Reading a nanobody interface through its side chains

The target is 3-hydroxyacyl-CoA dehydrogenase from Subtercola, possibly just one domain of it: MEPRVSEPHDTEPQGILESLTLSVLEVLAGVRDLDQMARWVSEDVYRHLMQRVVLSARARQVKGERFIRPTFTIGRTVHSEPAPGIIEGVVIVHGKARTRAVALRLERLESRWRASAINVL

The starting binder is a nanobody of 116 residues: QLQLVESGGGLVQAGGSLRLSCTASGSIDAMGWFRQGPGKEREFVAVILLADDETYYVDSVKGRFTISRDNAKNTLYLQMNSLKSEDTAVYYCAAFNFVSGKAAYWGKGTRVTVSS

The two are predicted to dock like this:
Amino acid sequence: MEPRVSEPHDTEPQGILESLTLSVLEVLAGVRDLDQMARWVSEDVYRHLMQRVVLSARARQVKGERFIRPTFTIGRTVHSEPAPGIIEGVVIVHGKARTRAVALRLERLESRWRASAINVL
Amino acid sequence: QLQLVESGGGLVQAGGSLRLSCTASGSIDAMGWFRQGPGKEREFVAVILLADDETYYVDSVKGRFTISRDNAKNTLYLQMNSLKSEDTAVYYCAAFNFVSGKAAYWGKGTRVTVSS
Repeated sequence: MEPRVSEPHDTEPQGILESLTLSVLEVLAGVRDLDQMARWVSEDVYRHLMQRVVLSARARQVKGERFIRPTFTIGRTVHSEPAPGIIEGVVIVHGKARTRAVALRLERLESRWRASAINVL
Repeated sequence: QLQLVESGGGLVQAGGSLRLSCTASGSIDAMGWFRQGPGKEREFVAVILLADDETYYVDSVKGRFTISRDNAKNTLYLQMNSLKSEDTAVYYCAAFNFVSGKAAYWGKGTRVTVSS
């Protein structure tokens, strides 16, 4: 199963922010392996996402919920470039029951962007 | 330690207005408003990025709510006009930094009740 993060030629901040956001939400929902994101996120982000994956899986077990494939729709992305090679953005995501926000920081690494912060709000 | 204190909630009739305030005690990169209606999960309402004042609103409040801030007072506002019964919720101020390992900071919330 291949990662659903941005393609190698995608250098536009909005597209990268949105692709990473969908991938993170799929990981937290249990339908994408976190390992698929390893090259697109910093070690700190990877560790924090792992903690969130454990908590999300535990929450599903406690509720006794059936397997439900999540549906996420990107609403809007707000972003700025506070410094060269740094993008800060908030991606708005419409889920089935509610609208959520995901805050991301991207750092330019050679010819690619890598997330140095991801906060699912 | 960052502290957030919301105020301005109350009881209002449909079509009315309220202005919520949130005072922060520290440095932050972005602030926003979220709300939790009865029996629902907390949901996004509005956000402002403090680097350039970019804003975004959930569609259900667009055109009715305005987020703004006063840097001198380190205060975030939410002007809520044309209130509807479905806007009834506890409103939370949130502040966050784009730094890995830091959780968002949340206020205790302020209750808004819109009677029909």

The site lies mostly on target strands, where nonpolar Val78, Val90, Ile92 and Ala103 are accompanied by charged Arg76, Glu88 and Arg105. Loops contribute Pro82, Arg98 and Leu121, and a helix contributes Asp44. Numbering is sequential along each chain and follows no antibody scheme.

All structures and binding effects here are computed, not measured. Every replacement is in the binder, and each variant is compared with the reference, the best design so far.

Does K102N reduce affinity for the target? Binder Lys102 only grazes target Asn119.

Result: No, predicted affinity is about unchanged, and lysine stays. Asparagine makes the same marginal contact.

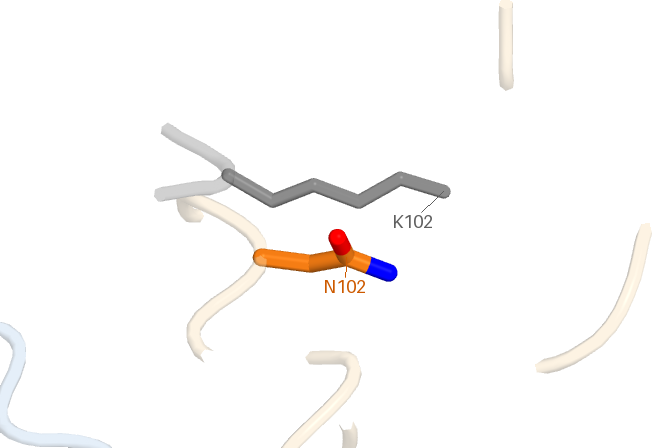
K102N is shown with the old side chain gray and the new one orange; target residues, blue in close-ups, are too distant to appear. The close-ups each come from a single predicted structure, whose polar contacts are dashed; some don't hold up in repeat predictions, and the text doesn't count them.

Where does G101H stand relative to the reference? Binder Gly101 brushes target His48.

Result: Level with it in predicted binding, so glycine stays. Histidine rests against target Asp44 without evident benefit.

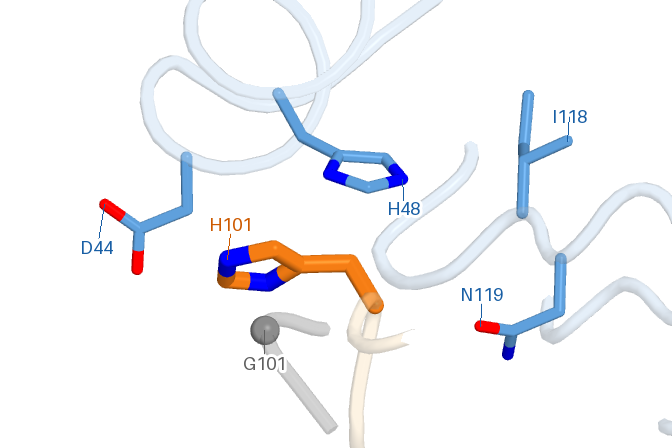
G101H is shown with target Asp44, His48, Ile118 and Asn119.

Can you determine whether binding rises after V99Y? Binder Val99 scarcely reaches target Ala117.

Result: Predicted binding stays flat, and valine remains. Tyrosine only skims target Arg105, so its ring probably buries little surface.

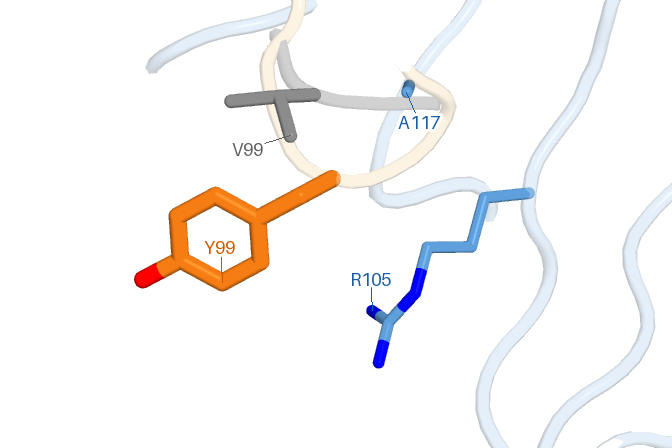
V99Y is shown with target Arg105 and Ala117.

Does F96V reduce affinity? Binder Phe96 lies against target Val90, Ala103 and Leu121.

Result: No, it greatly raises predicted affinity, and this variant becomes the reference. Valine meets target Asn119, binder Asp52 reaches target Ser80, and binder Lys102 gains a backbone hydrogen bond to target His48. The bulky ring may have kept the surfaces from settling together.

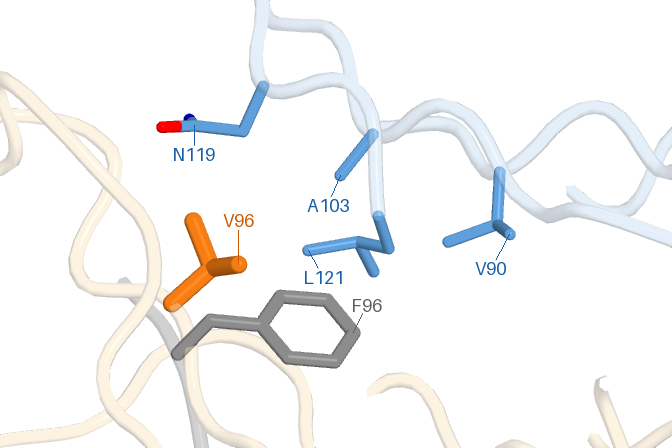
F96V is shown with target Val90, Ala103, Asn119 and Leu121.

Where would you place E54G? Binder Glu54 lightly touches target Val78 and His79.

Result: Level with the reference in predicted binding, so it is not kept. Glycine has no lasting contact. Binder Leu49 reaches target Val90 while the bond to target His48 disappears, changes that may offset each other.

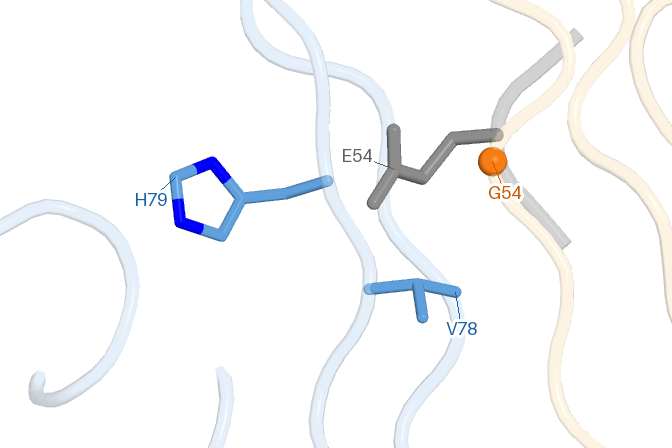
E54G is shown with target Val78 and His79.

Does binding rise after G101P? Binder Gly101 now grazes target Asn119.

Result: Yes, predicted binding rises, and G101P joins the reference. Proline has no steady contact itself, but binder Val99 meets target Arg105, and binder Lys102 trades its bond to target His48 for one to the Ser116 backbone. Target Asn119 loses binder Val96 and packs against binder Ala104 instead of hydrogen bonding to it. Since histidine made no difference here, proline probably helps by restricting the loop's shape.

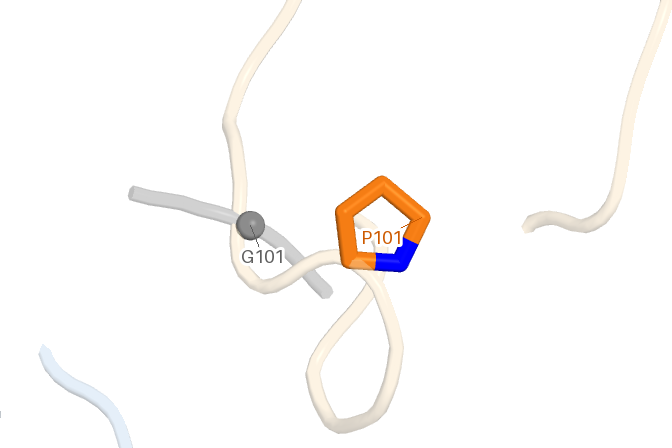
G101P is shown with the old binder laid onto the new pose.

Does Y56W reduce affinity? Binder Tyr56 rests on target Arg76, Val78 and Ile92.

Result: Yes, predicted affinity drops sharply, and tyrosine stays. Tryptophan keeps those partners, but binder Val96, Phe98 and Val99 lose target Leu121, Ala117 and Arg105, respectively. The larger ring may shift the whole binder.

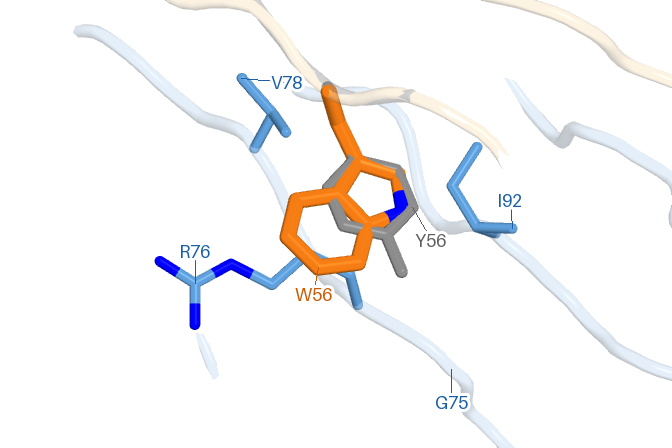
Y56W is shown with target Gly75, Arg76, Val78 and Ile92.

Where does D29G/Y56F stand? Binder Asp29 sits near the like charge of target Glu88, and binder Tyr56 covers target Arg76, Val78 and Ile92.

Result: Behind the reference in predicted binding, so neither is kept. Glycine hardly reaches Glu88, phenylalanine loses Val78, and binder Ala51 and Asp52 leave target Pro82 and Ser80. Either replacement could be responsible.

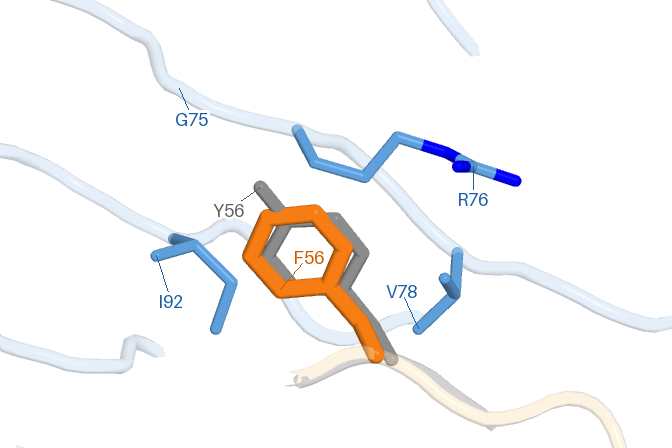
Y56F is shown with target Gly75, Arg76, Val78 and Ile92.

Does binding rise after D29S alone? Binder Asp29 again starts beside the negative charge of target Glu88.

Result: No, predicted binding falls, and aspartate stays. Serine only brushes Glu88, packing on target Ala117 and Arg105 thins, and binder Lys102 loses its salt bridge to target Asp44. A smaller side chain may support the nearby loop less well, outweighing any relief of repulsion.

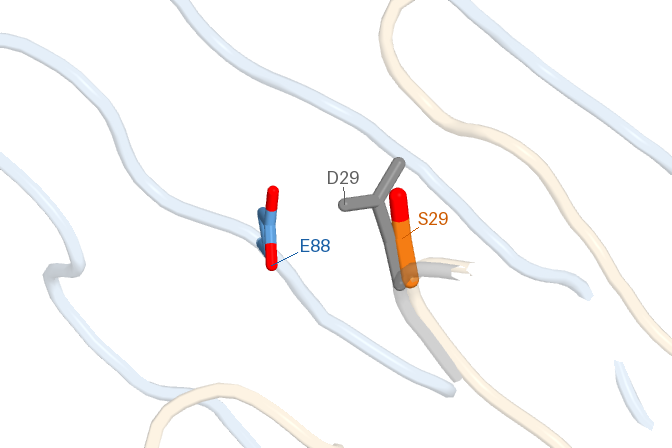
D29S is shown with target Glu88.

Does E54M/F98R reduce affinity? Binder Glu54 skims target His79, while binder Phe98 nestles among target Glu88, Ala103, Leu104, Arg105 and Ala117.

Result: Yes, predicted affinity is far lower, and the pair is dropped. No reliable bound arrangement emerges, so new contacts cannot be read. Putting a charge into a partly nonpolar patch is a plausible cause, though it is not isolated.

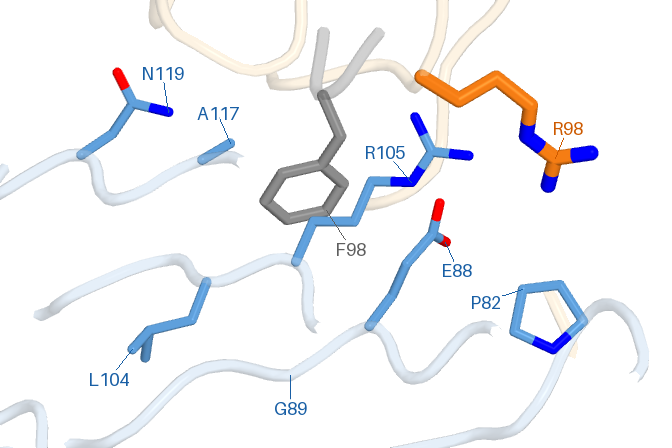
F98R is shown with target residues including Glu88, Leu104, Arg105 and Ala117.

How does L49Y/T55Y compare with the reference? Binder Leu49 lies on target Val78 and His79, and binder Thr55 just reaches Val78.

Result: Far behind in predicted binding, so neither is kept. Tyr49 packs against Val78 and hydrogen bonds to target Ser80, while Tyr55 finds no steady partner. Binder Val47, Ala51 and Asp52 lose their packing, suggesting that the added bulk displaces neighbors.

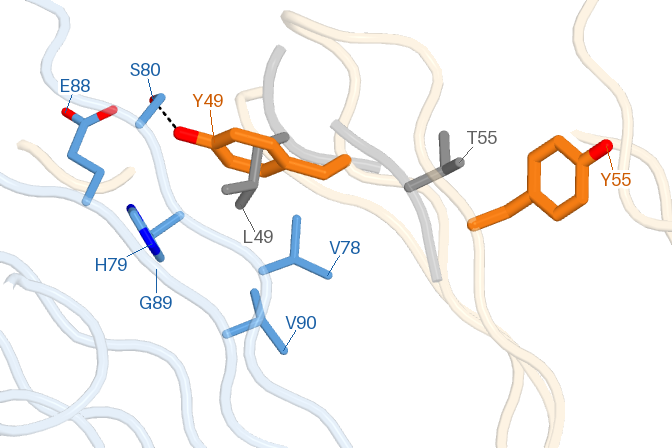
L49Y/T55Y is shown with target residues including Val78, His79 and Ser80.

Does binding rise after V47M/K102Y? Binder Val47 touches target Val90, and binder Lys102 bonds to target Asp44 and the Ser116 backbone.

Result: No, predicted binding falls steeply, and the reference holds. Methionine reaches target Val90 and Leu121, while tyrosine leans on target His48. Losing lysine's salt bridge and hydrogen bond may be costly, but so may crowding by methionine.

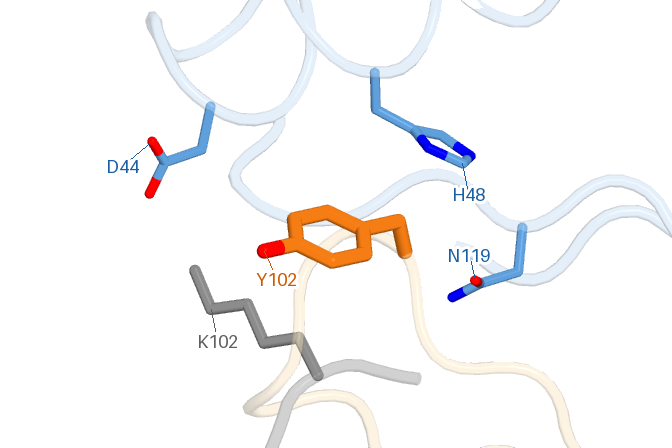
K102Y is shown with target Asp44, His48 and Asn119, the old binder laid onto the new pose.

Does F98M/A103P reduce affinity? Binder Phe98 fills the patch around target Leu104, and the binder's own Ala103 grazes target Asn119.

Result: Yes, predicted affinity is much reduced, and both are dropped. Methionine misses target Leu104 and Ala117, proline still only grazes Asn119, and binder Lys102 loses both polar links. The missing ring, a constrained backbone or both could explain this.

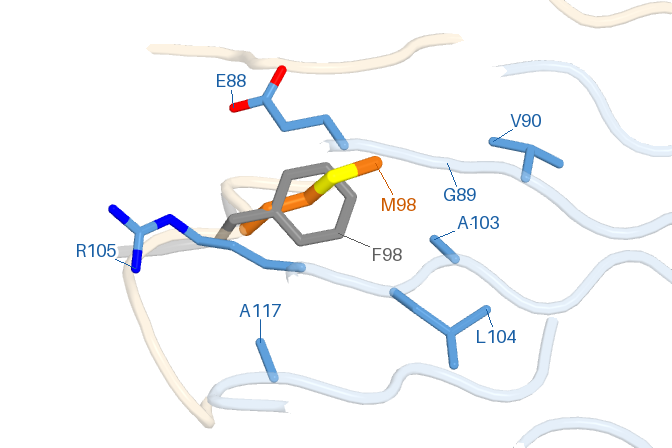
F98M is shown with target residues including Glu88, Ala103, Leu104 and Arg105.

Where does F98L stand on its own? Binder Phe98 contacts target Glu88, Ala103, Leu104, Arg105 and Ala117.

Result: Behind the reference in predicted binding, so phenylalanine stays. Leucine reaches the same residues but perhaps fits them less closely than a flat ring. Among other shifts, binder Tyr56 leaves target Val78 and binder Val99 leaves target Arg105.

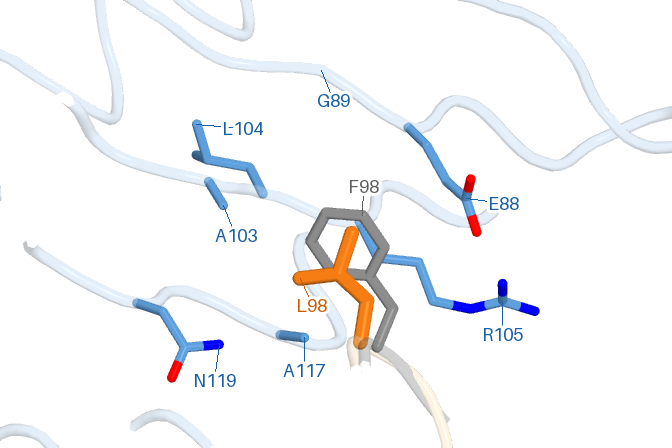
F98L is shown with target residues including Glu88, Leu104, Arg105 and Ala117.

Can you tell whether binding rises after A51V? Binder Ala51 sits against target Pro82.

Result: Predicted binding falls a long way, and alanine remains. Valine holds no steady contact, and binder Asp52, Phe98 and Val99 each lose packing. There may be room here for little more than a methyl group.

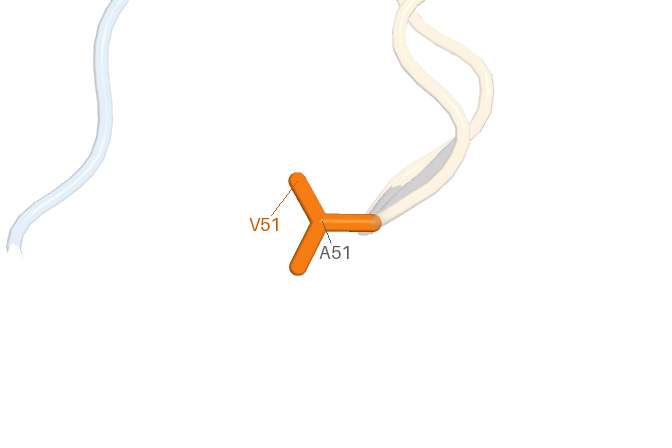
A51V is shown with the old binder laid onto the new pose.

Does A30V/E54K reduce affinity? Binder Ala30 has no stable target contact, and binder Glu54 brushes target His79.

Result: No, it raises predicted affinity, and both enter the reference. Val30 packs against target Val90, while Lys54 lies along target Val78 and hydrogen bonds to the His79 backbone. Binder Phe44 also gains target Arg100 and Ala101. Better coverage of the strands probably helps, but the credit cannot be divided.

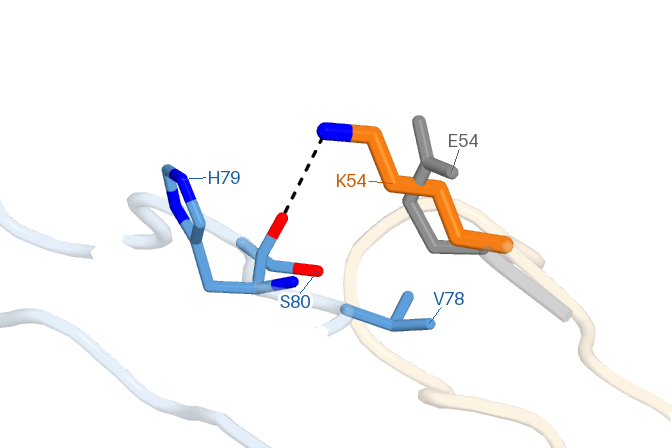
E54K is shown with target Val78, His79 and Ser80.

Where does T55I stand against this reference? Binder Thr55 makes only glancing contact with target Val78.

Result: Level in predicted binding, so threonine stays. Isoleucine finds no steady partner, suggesting a peripheral position.

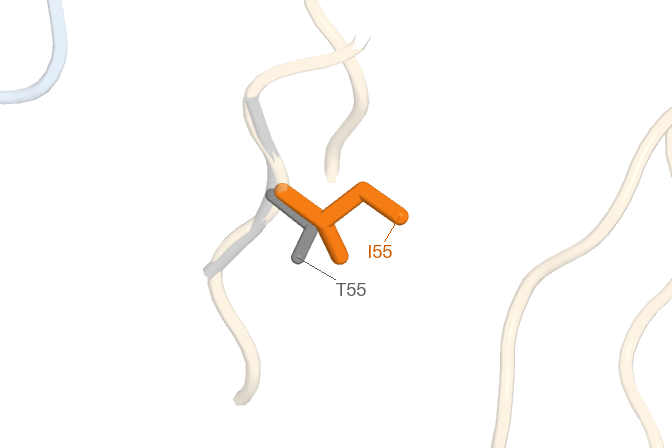
T55I is shown with no target residue near enough to draw.

Does binding rise after A103T? Binder Ala103 scarcely touches target Asn119.

Result: No, predicted binding stays flat, and alanine remains. Threonine's contact is just as faint, so its hydroxyl apparently adds little.

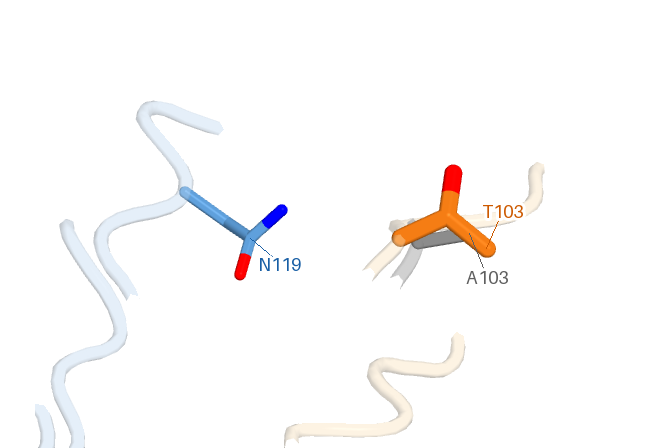
A103T is shown with target Asn119.

Does D29N reduce affinity? Binder Asp29 now packs against target Glu88 despite their like charges.

Result: No, predicted affinity is about the same, and aspartate stays. Asparagine keeps the packing and hydrogen bonds to Glu88, while binder Val99 loses target Arg105. Taken with serine's result on an earlier reference, this suggests that size matters more here than charge.

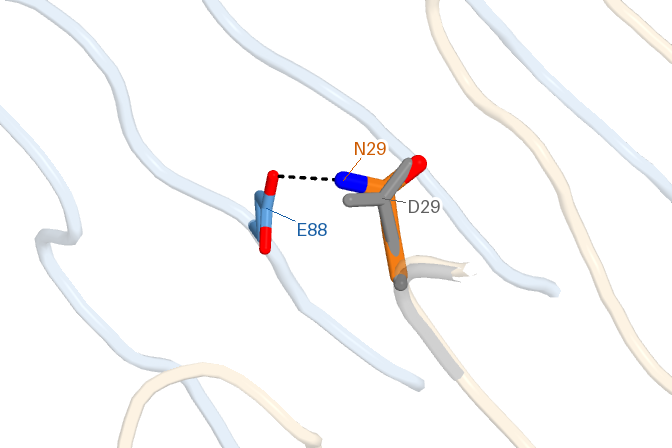
D29N is shown with target Glu88.

The best design overall is A30V/E54K/F96V/G101P, predicted to bind far better than the start: QLQLVESGGGLVQAGGSLRLSCTASGSIDVMGWFRQGPGKEREFVAVILLADDKTYYVDSVKGRFTISRDNAKNTLYLQMNSLKSEDTAVYYCAAVNFVSPKAAYWGKGTRVTVSS

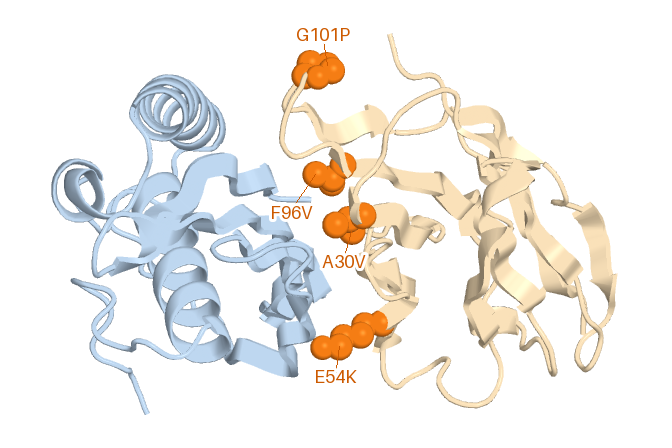
The final complex is shown with the target pale blue, the binder pale orange and the side chains that differ from the start as orange spheres.

What, then, does this target want? The predictions favor closely fitted, largely nonpolar cover for its strands, supplied by binder Phe34, Phe44, Val47, Leu49, Tyr56 and Phe98. Polar links complete the interface: binder Glu41 pairs with target Arg98, the binder Phe44 backbone with target Thr99, and binder Lys102 with target Asp44 and Ser116. Binder positions 34, 41 and 44 are never varied, so their roles rest on modelled contacts alone.

Within the binder, the predictions favor compact valine at 96, a phenyl ring at 98, proline at 101, small alanine at 51, aspartate or asparagine at 29, and Val30 together with Lys54. They are indifferent to the single replacements tried at 55, 99 and 103. They disfavor enlarging 51 or 56, shrinking 29, giving up the ring at 98, and the bulky pairs L49Y/T55Y and V47M/K102Y, whose new contacts come with losses elsewhere.